# Reshaping a minibinder against a Bacillus badius acetyltransferase

The binder covers a run of strands and loops on this Bacillus badius acetyltransferase: an exposed strand edge, a belt of charged side chains, and a partly hydrophobic patch near the C-terminus.

Target sequence: MKEIAIIGGGGHSKVIQDIIQAGEQYKPVALLDDKYEALQQKGEFIFAPISDAVKLIEREVEFVVAVGNNRVRKRLAEKLAAERARFAVLIHPAAVISPSAVIEAGTVVMPGAVIQADTVIGRHAIINTAAVVEHDNRIEDFVHISPRAVLTGNVEAAEGAHIGAGAVVIPGKKIGPWSVVGAGSAVISDIPKEVTAAGTPARIIQPAQEGVRSKA

Starting binder, 94 residues: GPRLFRNDESDEEYEERKAAWREERGGPEQEEADEIADAIMMGIYAAEQALKDEPLKIRKAFVKAMRKALKKLRKKLPKVDYDSILNYLEGVLD

The two are predicted to dock like this:
């Protein structure tokens, strides 16, 4: 079994740990979170600040960034990649994935998720519990498809988009980068970049803010 | 099973594959069209906010004028997704 280090000790991390246990492909060896002030070893398991990740990279350990917030996940993933970290792909055994799908490093696929033919999923995405990603989707890096969301055929979700729980996107629509689709929404129009849209049908409810960057 | 790309692919190789996917979807010309569509959508949102307290007759006049402008624009910029914009525009009447 390959060794895996988990970045982040919050609620999303608990779900990631369950996937690792269910999959039997990885042995968890470390939990890295800045709530720990120094490296502590408990048996074969390490608790340490995130800065200690470099020590594990030298051991050929793979990483998963177990943080739900898309911008925080991107920031952490980029720091680790700069140190030449390698990233796991975690797929729960109860996920159903087409043999023609492509899934990039760092992505996590939760139980009950369905990923259909010719869909491409970028790096560090979250395909959450029972989400459905139909055929020919393009899911870019750091996208979060929330529980029970349904993306129908030929949907694009651009970098950092967050599709809320139970939302539905009709065929061929594009969700702009860093936009949020509210839970339960019905997307029948493209969503511009950096907005929040919600409702049935989805409408922009928070516009793009000039020059504003999201914070951790 | 599915294709998993967890090997020693360089960042340059990954960016090349992403560029190929973008080209398959229309490349830089389509990306520019998408930016124009975004700007139009934000304009409609702003107009909707300015008109939210106006009578339905005034909001209908705006939608009619915008629909006419979009028909003219379609001739000049055919890569923009006007069906998506028109769908959104109808919501101003709600």

All structures and outcomes here are computed predictions, not laboratory measurements. Each candidate mutates the current lead, the best design so far. Mutated positions always belong to the binder, and the residues they touch to the target.

## 1. Positions 16, 42, 81 and 87

The first candidate changes glutamate 16 to alanine, methionine 42 to leucine, aspartate 81 to asparagine and asparagine 87 to phenylalanine. Glu16 has no steady partner, Met42 rests on Pro192, Val195 and Pro207, Asp81 lies near Asp190, and Asn87 hydrogen-bonds to the Ile188 backbone.

My prediction is that these mutations strengthen binding, and they become the current lead. Phe87 nestles against Ile188, Ser189, Pro201 and Arg203, while Asn81 hydrogen-bonds to Asp190. Added packing and relieved repulsion probably outweigh Leu42's reduced contact.

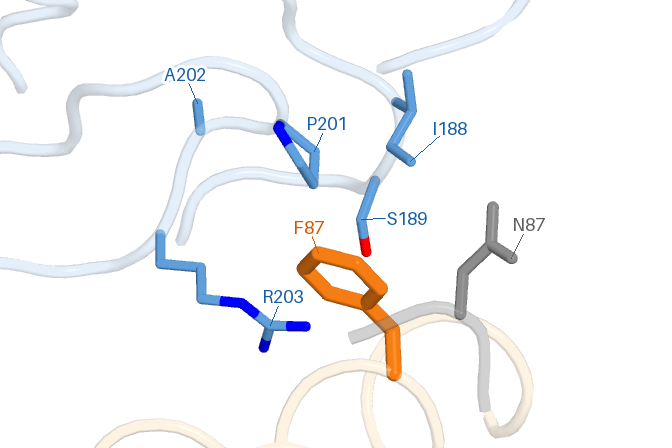
Asparagine 87 (gray) to phenylalanine (orange), with target Ile188, Ser189, Pro201 and Arg203 in blue. Throughout, dashed lines are the polar contacts of just the one model drawn; the description keeps to bonds found in a majority of the models.

## 2. Positions 5, 9, 45 and 81

Next come phenylalanine 5 to tyrosine, glutamate 9 to lysine, tyrosine 45 to glutamate and asparagine 81 to glutamate. Phe5 touches Val89 and Glu104, Glu9 neighbours Glu104, Tyr45 covers Ile204 and Pro207, and Asn81 bonds to Asp190.

The variant shows a large loss of predicted affinity. No reliable pose emerges, perhaps because carboxylates suit neither the hydrophobic patch nor acidic Asp190.

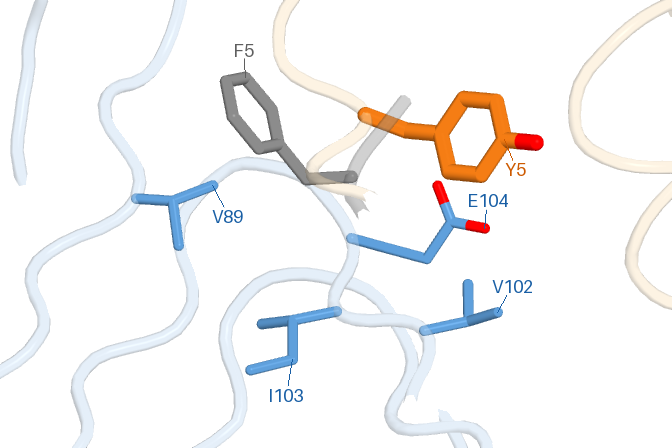
Phenylalanine 5 to tyrosine, with target Val89 and Glu104.

## 3. Positions 2, 17, 18 and 91

This candidate takes proline 2 to phenylalanine, arginine 17 to glutamine, lysine 18 to arginine and glycine 91 to lysine. Pro2 touches Pro99, Gly91 grazes Arg203, and Arg17 and Lys18 form salt bridges with Glu104 and Asp141.

Applied to the current lead, the set strongly disfavors modelled binding. Placement becomes uncertain; disturbed charge pairing on helix 1 may contribute.

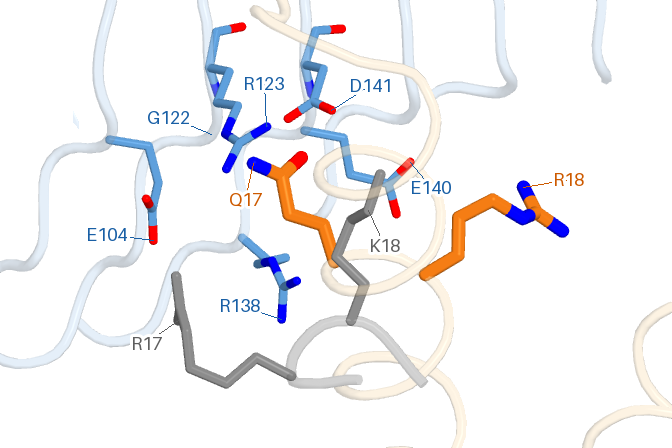
Lysine 18 to arginine and arginine 17 to glutamine, overlaid on the earlier pose by target Glu104 and Asp141.

## 4. Positions 3, 7, 8 and 87

The mutations are arginine 3 to valine, asparagine 7 to leucine, aspartate 8 to tryptophan and phenylalanine 87 to serine. Arg3 is unpaired, Asn7 hydrogen-bonds to Glu62 and Arg86, Asp8 brushes Arg86, and Phe87 covers the Ile188 patch.

I expect much weaker binding. The binder finds no convincing position, and losing its Phe87 ring is one plausible cause.

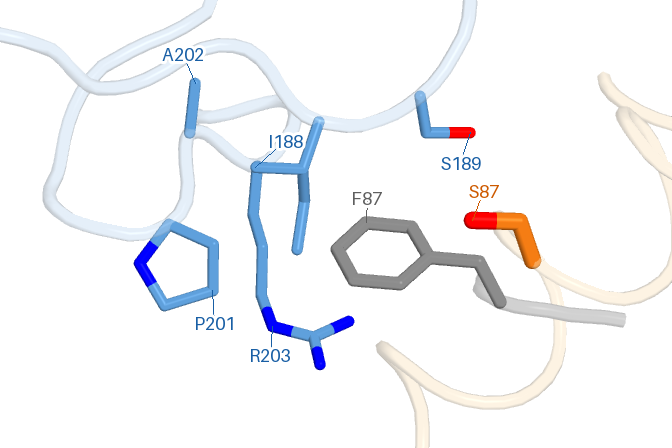
Phenylalanine 87 to serine, overlaid on the earlier pose by target Ile188 and Pro201.

## 5. Positions 4 and 88

Here we have leucine 4 to phenylalanine and tyrosine 88 to leucine. Leu4 grazes Ile103, while Tyr88 leans on Ile204 and hydrogen-bonds to the Asp190 backbone.

Predicted affinity falls. Both replacements make only glancing contacts, and leucine lacks the hydroxyl that probably helps anchor helix 4.

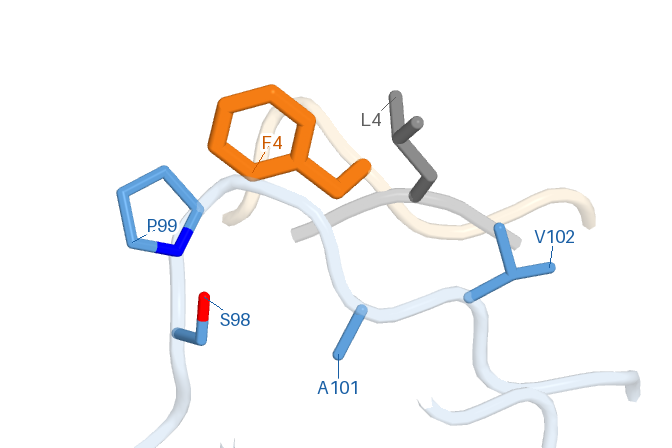
Leucine 4 to phenylalanine, with target Pro99, Ala101 and Val102.

## 6. Positions 7, 34, 45 and 87

This set is asparagine 7 to leucine, aspartate 34 to glutamate, tyrosine 45 to tryptophan and phenylalanine 87 to leucine. Their partners include, respectively, Glu62, Lys174, Ile204 and Ile188.

On the current lead, it strongly disfavors predicted binding. The pose shifts. Glu34 keeps Lys174 but approaches acidic Glu156, and Trp45 retains its packing. Leu7 disengages and Leu87 merely skims its patch, both likely costs.

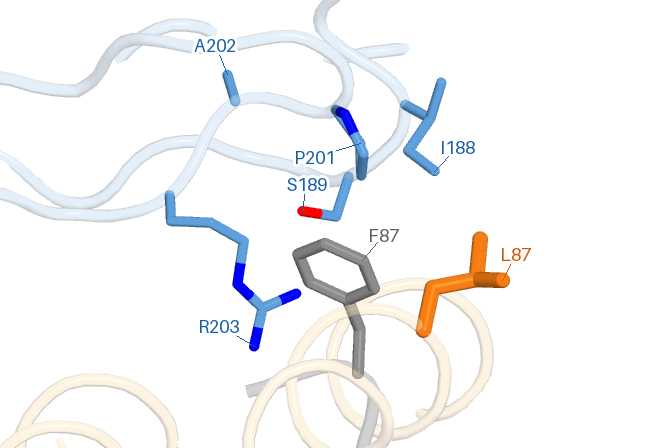
Phenylalanine 87 to leucine, with target Ile188 and Ser189.

## 7. Positions 4 and 5

The binder's strand takes leucine 4 to threonine and phenylalanine 5 to isoleucine. Leu4 brushes Ile103, and Phe5 lies against Val89 and Glu104.

I expect stronger binding, and this becomes the current lead. Thr4 pairs backbone to backbone with Ile103, and Ile5 sits against Val89 and Ile91. Both are beta-branched, which probably favors the extended shape needed for strand pairing.

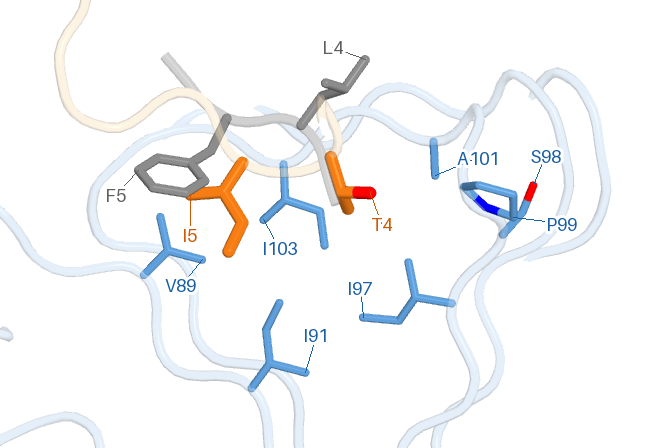
Leucine 4 to threonine and phenylalanine 5 to isoleucine, with target Val89, Ile91 and Ile103.

## 8. Positions 9 and 84

Glutamate 9 to glutamine accompanies serine 84 to glycine. Glu9 sits near Glu104, and Ser84 touches Asp190, hydrogen-bonding to its backbone.

The variant loses predicted affinity. Gln9 just reaches Arg123, and Gly84 only brushes Ser189. Glycine gives up the hydrogen bond and may loosen helix 4.

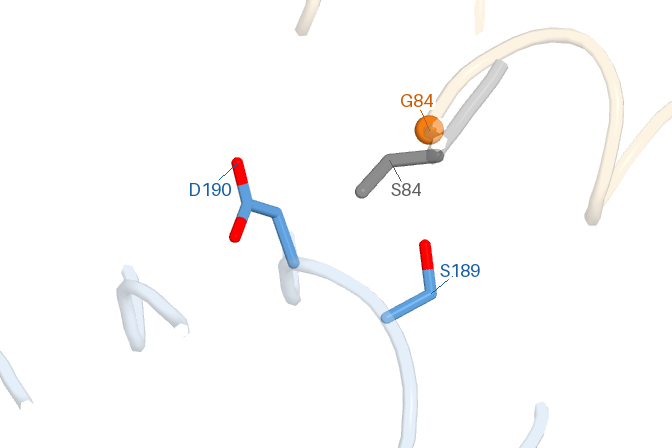
Serine 84 to glycine, with target Ser189 and Asp190.

## 9. Positions 35 and 45

Helix 2 takes glutamate 35 to proline and tyrosine 45 to phenylalanine. Glu35 pairs with Lys193, and Tyr45 covers Ile204 and Pro207.

Applied to the current lead, the pair heavily disfavors computed binding. There is no dependable pose. Proline may distort the helix, though neither mutation is tested alone.

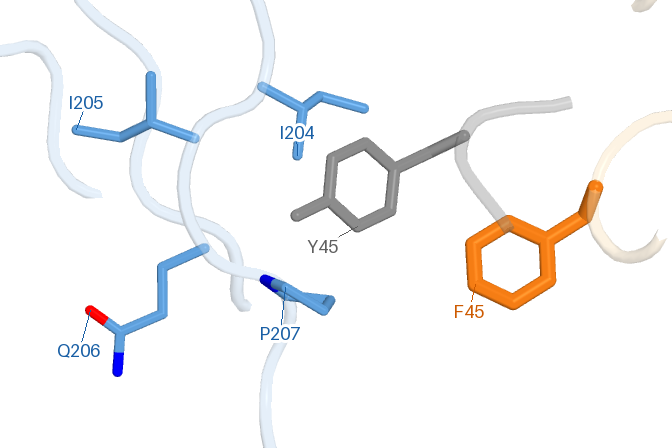
Tyrosine 45 to phenylalanine, overlaid on the earlier pose by target Ile204 and Pro207.

## 10. Positions 9 and 87

Now come glutamate 9 to tyrosine and phenylalanine 87 to isoleucine. Glu9 neighbours Glu104, and Phe87 spans Ile188, Ser189, Pro201 and Arg203.

My prediction is weaker binding. Tyr9 gains a hydrogen bond to Glu104, but Ile87 misses Pro201 and Arg203, suggesting that hydrophobicity without the ring's reach is insufficient.

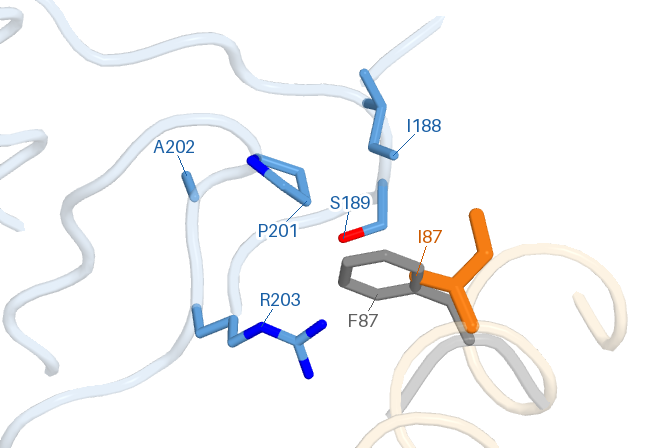
Phenylalanine 87 to isoleucine, with target Ile188, Pro201 and Arg203.

## 11. Positions 18 and 35

This candidate changes lysine 18 to threonine and glutamate 35 to aspartate. The originals form salt bridges with Asp141 and Lys193.

Predicted affinity drops sharply. With no trustworthy pose, I can only suspect that the shorter side chains miss their partners.

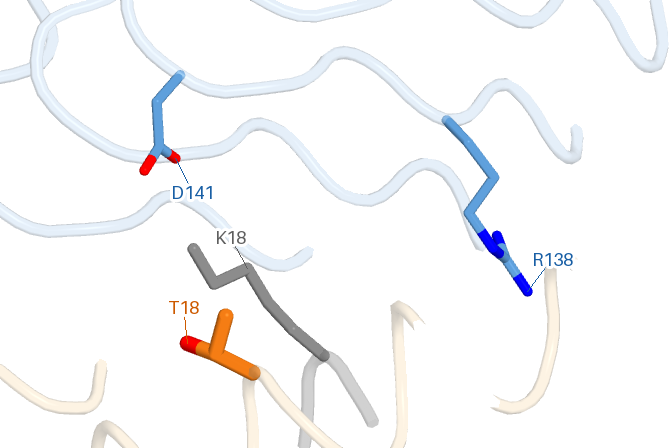
Lysine 18 to threonine, with target Arg138 and Asp141.

## 12. Positions 10 and 32

The mutations are serine 10 to threonine and glutamate 32 to leucine. Ser10 grazes Arg123, and Glu32 has no steady partner.

Together they favor modelled binding, and both join the current lead. Thr10 still grazes Arg123 and Leu32 stays uninvolved, so the contacts do not explain the gain.

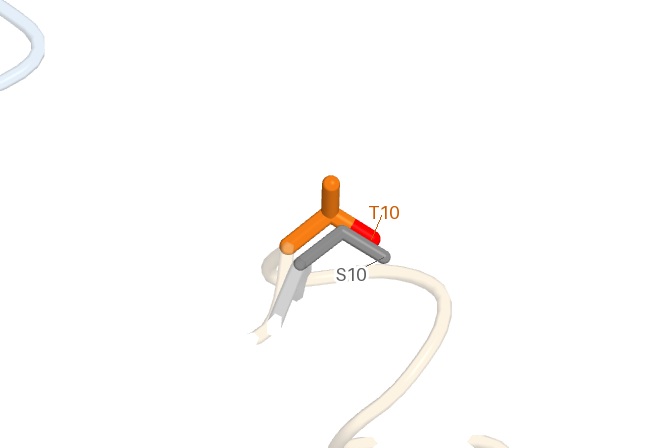
Serine 10 to threonine, with no target residue near enough to draw.

## 13. Positions 4, 5, 87 and 88

This set is threonine 4 to tyrosine, isoleucine 5 to tyrosine, phenylalanine 87 to threonine and tyrosine 88 to asparagine. Their partners include, respectively, Ile103, Val89, Pro201 and Asp190.

I expect binding to weaken. The new tyrosines still engage the target's strand, but Thr87 loses Pro201 and Arg203, and Asn88 loses the Asp190 bond. The missing helix 4 rings are the likelier cause.

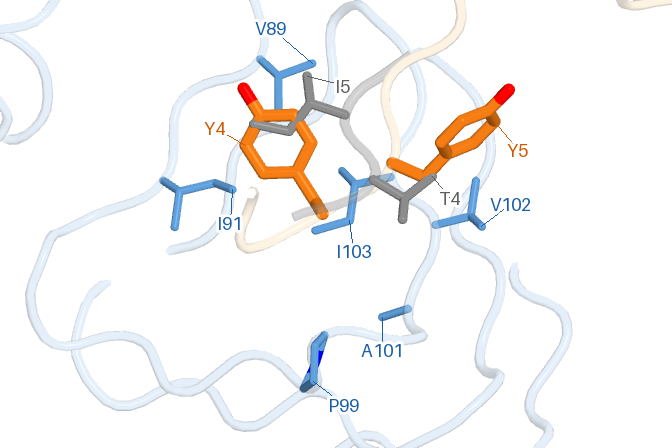
Threonine 4 and isoleucine 5 to tyrosine, with target Ile91, Val102 and Ile103.

## 14. Positions 7 and 10

Asparagine 7 to leucine comes with threonine 10 to aspartate. Asn7 now touches Val89 and Ala105 and bonds to the backbone of the target's own Phe87; Thr10 brushes Arg123.

The variant loses predicted affinity. Asp10 still brushes Arg123, but Leu7 disengages and binder Thr4 loses its backbone pairing. Asparagine may help hold the strand in place.

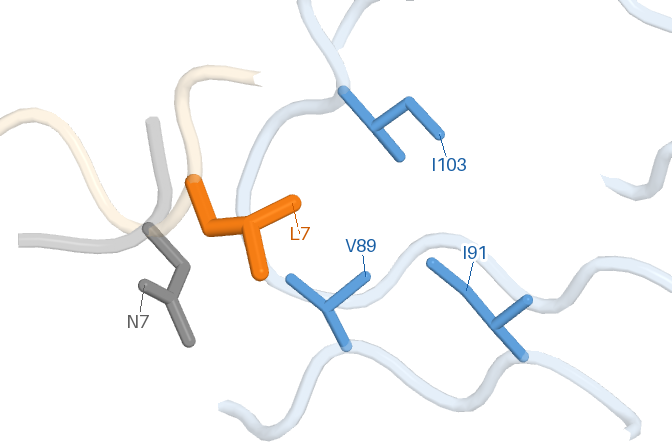
Asparagine 7 to leucine, the old binder overlaid on the new pose by target Val89, Ile91 and Ile103.

## 15. Positions 25 and 41

Next are arginine 25 to methionine and methionine 41 to proline. Arg25 pairs with Glu156 near Lys174, and Met41 rests on Pro192.

On the current lead, they strongly disfavor predicted binding. Met25 loses the salt bridge. Pro41 still touches Pro192, but binder Asp38 loses its Lys193 hydrogen bond, possibly through helix distortion.

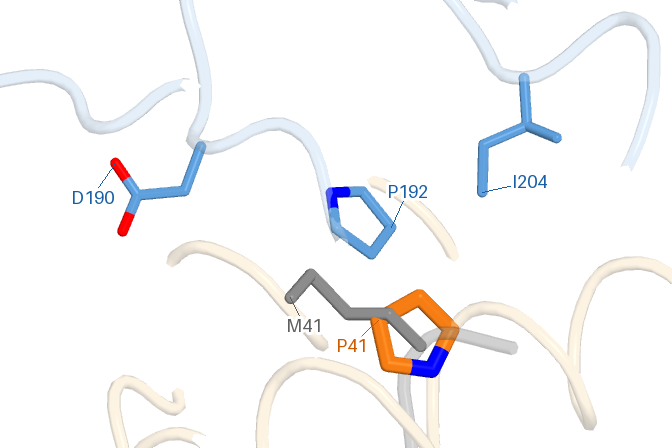
Methionine 41 to proline, with target Pro192 and Ile204.

## 16. Positions 9, 17, 18 and 34

This candidate takes glutamate 9 to aspartate, arginine 17 to glutamine, lysine 18 to leucine and aspartate 34 to proline. Glu9 neighbours Glu104; the others pair with Glu104, Asp141 and Lys174.

My prediction is much weaker binding. The pose shifts, and of the four only Pro34 keeps even a faint contact. Losing three salt bridges is a likely reason.

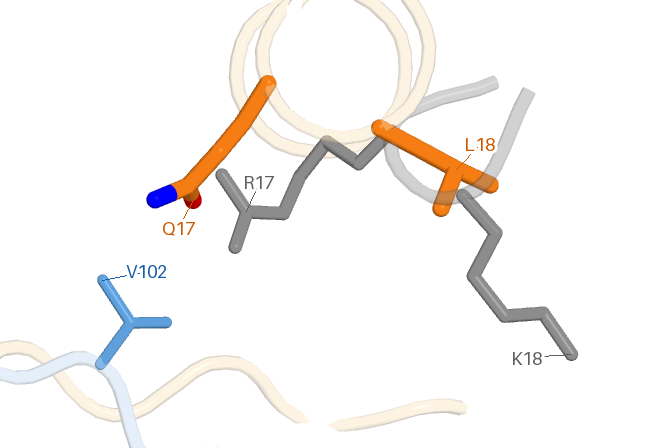
Lysine 18 to leucine and arginine 17 to glutamine, the old binder overlaid on the new pose by target Val102.

## 17. Positions 9 and 24

Glutamate 9 to serine accompanies glutamate 24 to alanine. Glu9 lies near Glu104, and Glu24 now has no steady partner.

Predicted affinity is about level, so the current lead stays. Ser9 makes a backbone hydrogen bond with Arg123 while binder Asn7 loses its own bond, perhaps an even trade.

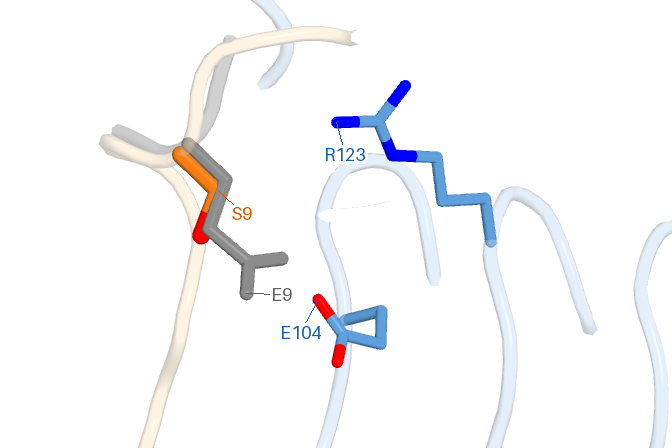
Glutamate 9 to serine, with target Glu104 and Arg123.

## 18. Positions 9, 18, 45 and 87

The mutations are glutamate 9 to aspartate, lysine 18 to asparagine, tyrosine 45 to glutamine and phenylalanine 87 to tryptophan. The originals sit by Glu104, Asp141, Ile204 and Ile188, respectively.

Applied to the current lead, they strongly disfavor modelled binding. Asp9 and Gln45 keep their neighbours, but Asn18 trades the salt bridge for a hydrogen bond to Arg138. Trp87 retains only Ile188 and may be too bulky.

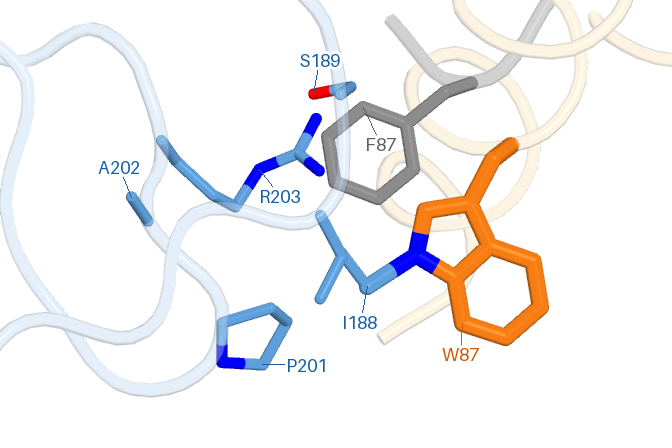
Phenylalanine 87 to tryptophan, with target Ile188, Pro201 and Arg203.

## What this target wants

Candidate 12, which also carries the mutations of candidates 1 and 7, is the best overall and is predicted to bind far better than the start.

Final sequence: GPRTIRNDETDEEYEARKAAWREERGGPEQELADEIADAIMLGIYAAEQALKDEPLKIRKAFVKAMRKALKKLRKKLPKVNYDSILFYLEGVLD

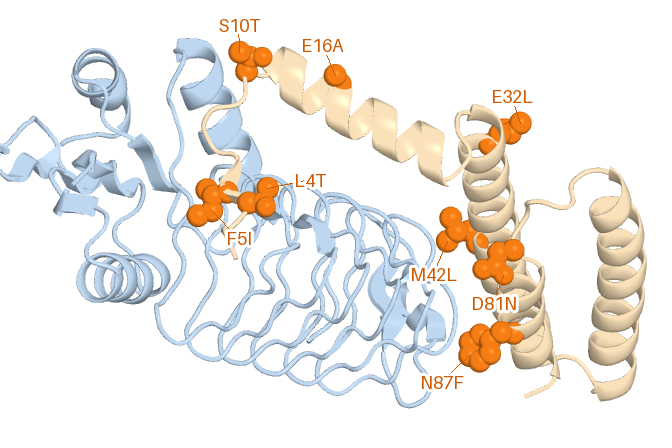
The final complex, with the target pale blue, the binder pale orange and mutated side chains as orange spheres.

At the strand edge, the predictions favor backbone pairing with target Ile103, beta-branched residues at binder positions 4 and 5, and asparagine at 7. Across the charged belt, they favor complementary charges: binder Asp11, Arg17, Lys18, Arg25 and Asp34 against target Arg123, Glu104, Asp141, Glu156 and Lys174, with binder Tyr14 and Trp21 packed alongside.

On the C-terminal patch, they favor the rings of binder Tyr45, Phe87 and Tyr88, plus neutral hydrogen bonders at 81 and 84. Every candidate replacing binder Phe87 or Lys18 fares worse, though always alongside other mutations. The predictions also argue against prolines in helix 2, glycine at 84 and an acid facing target Asp190.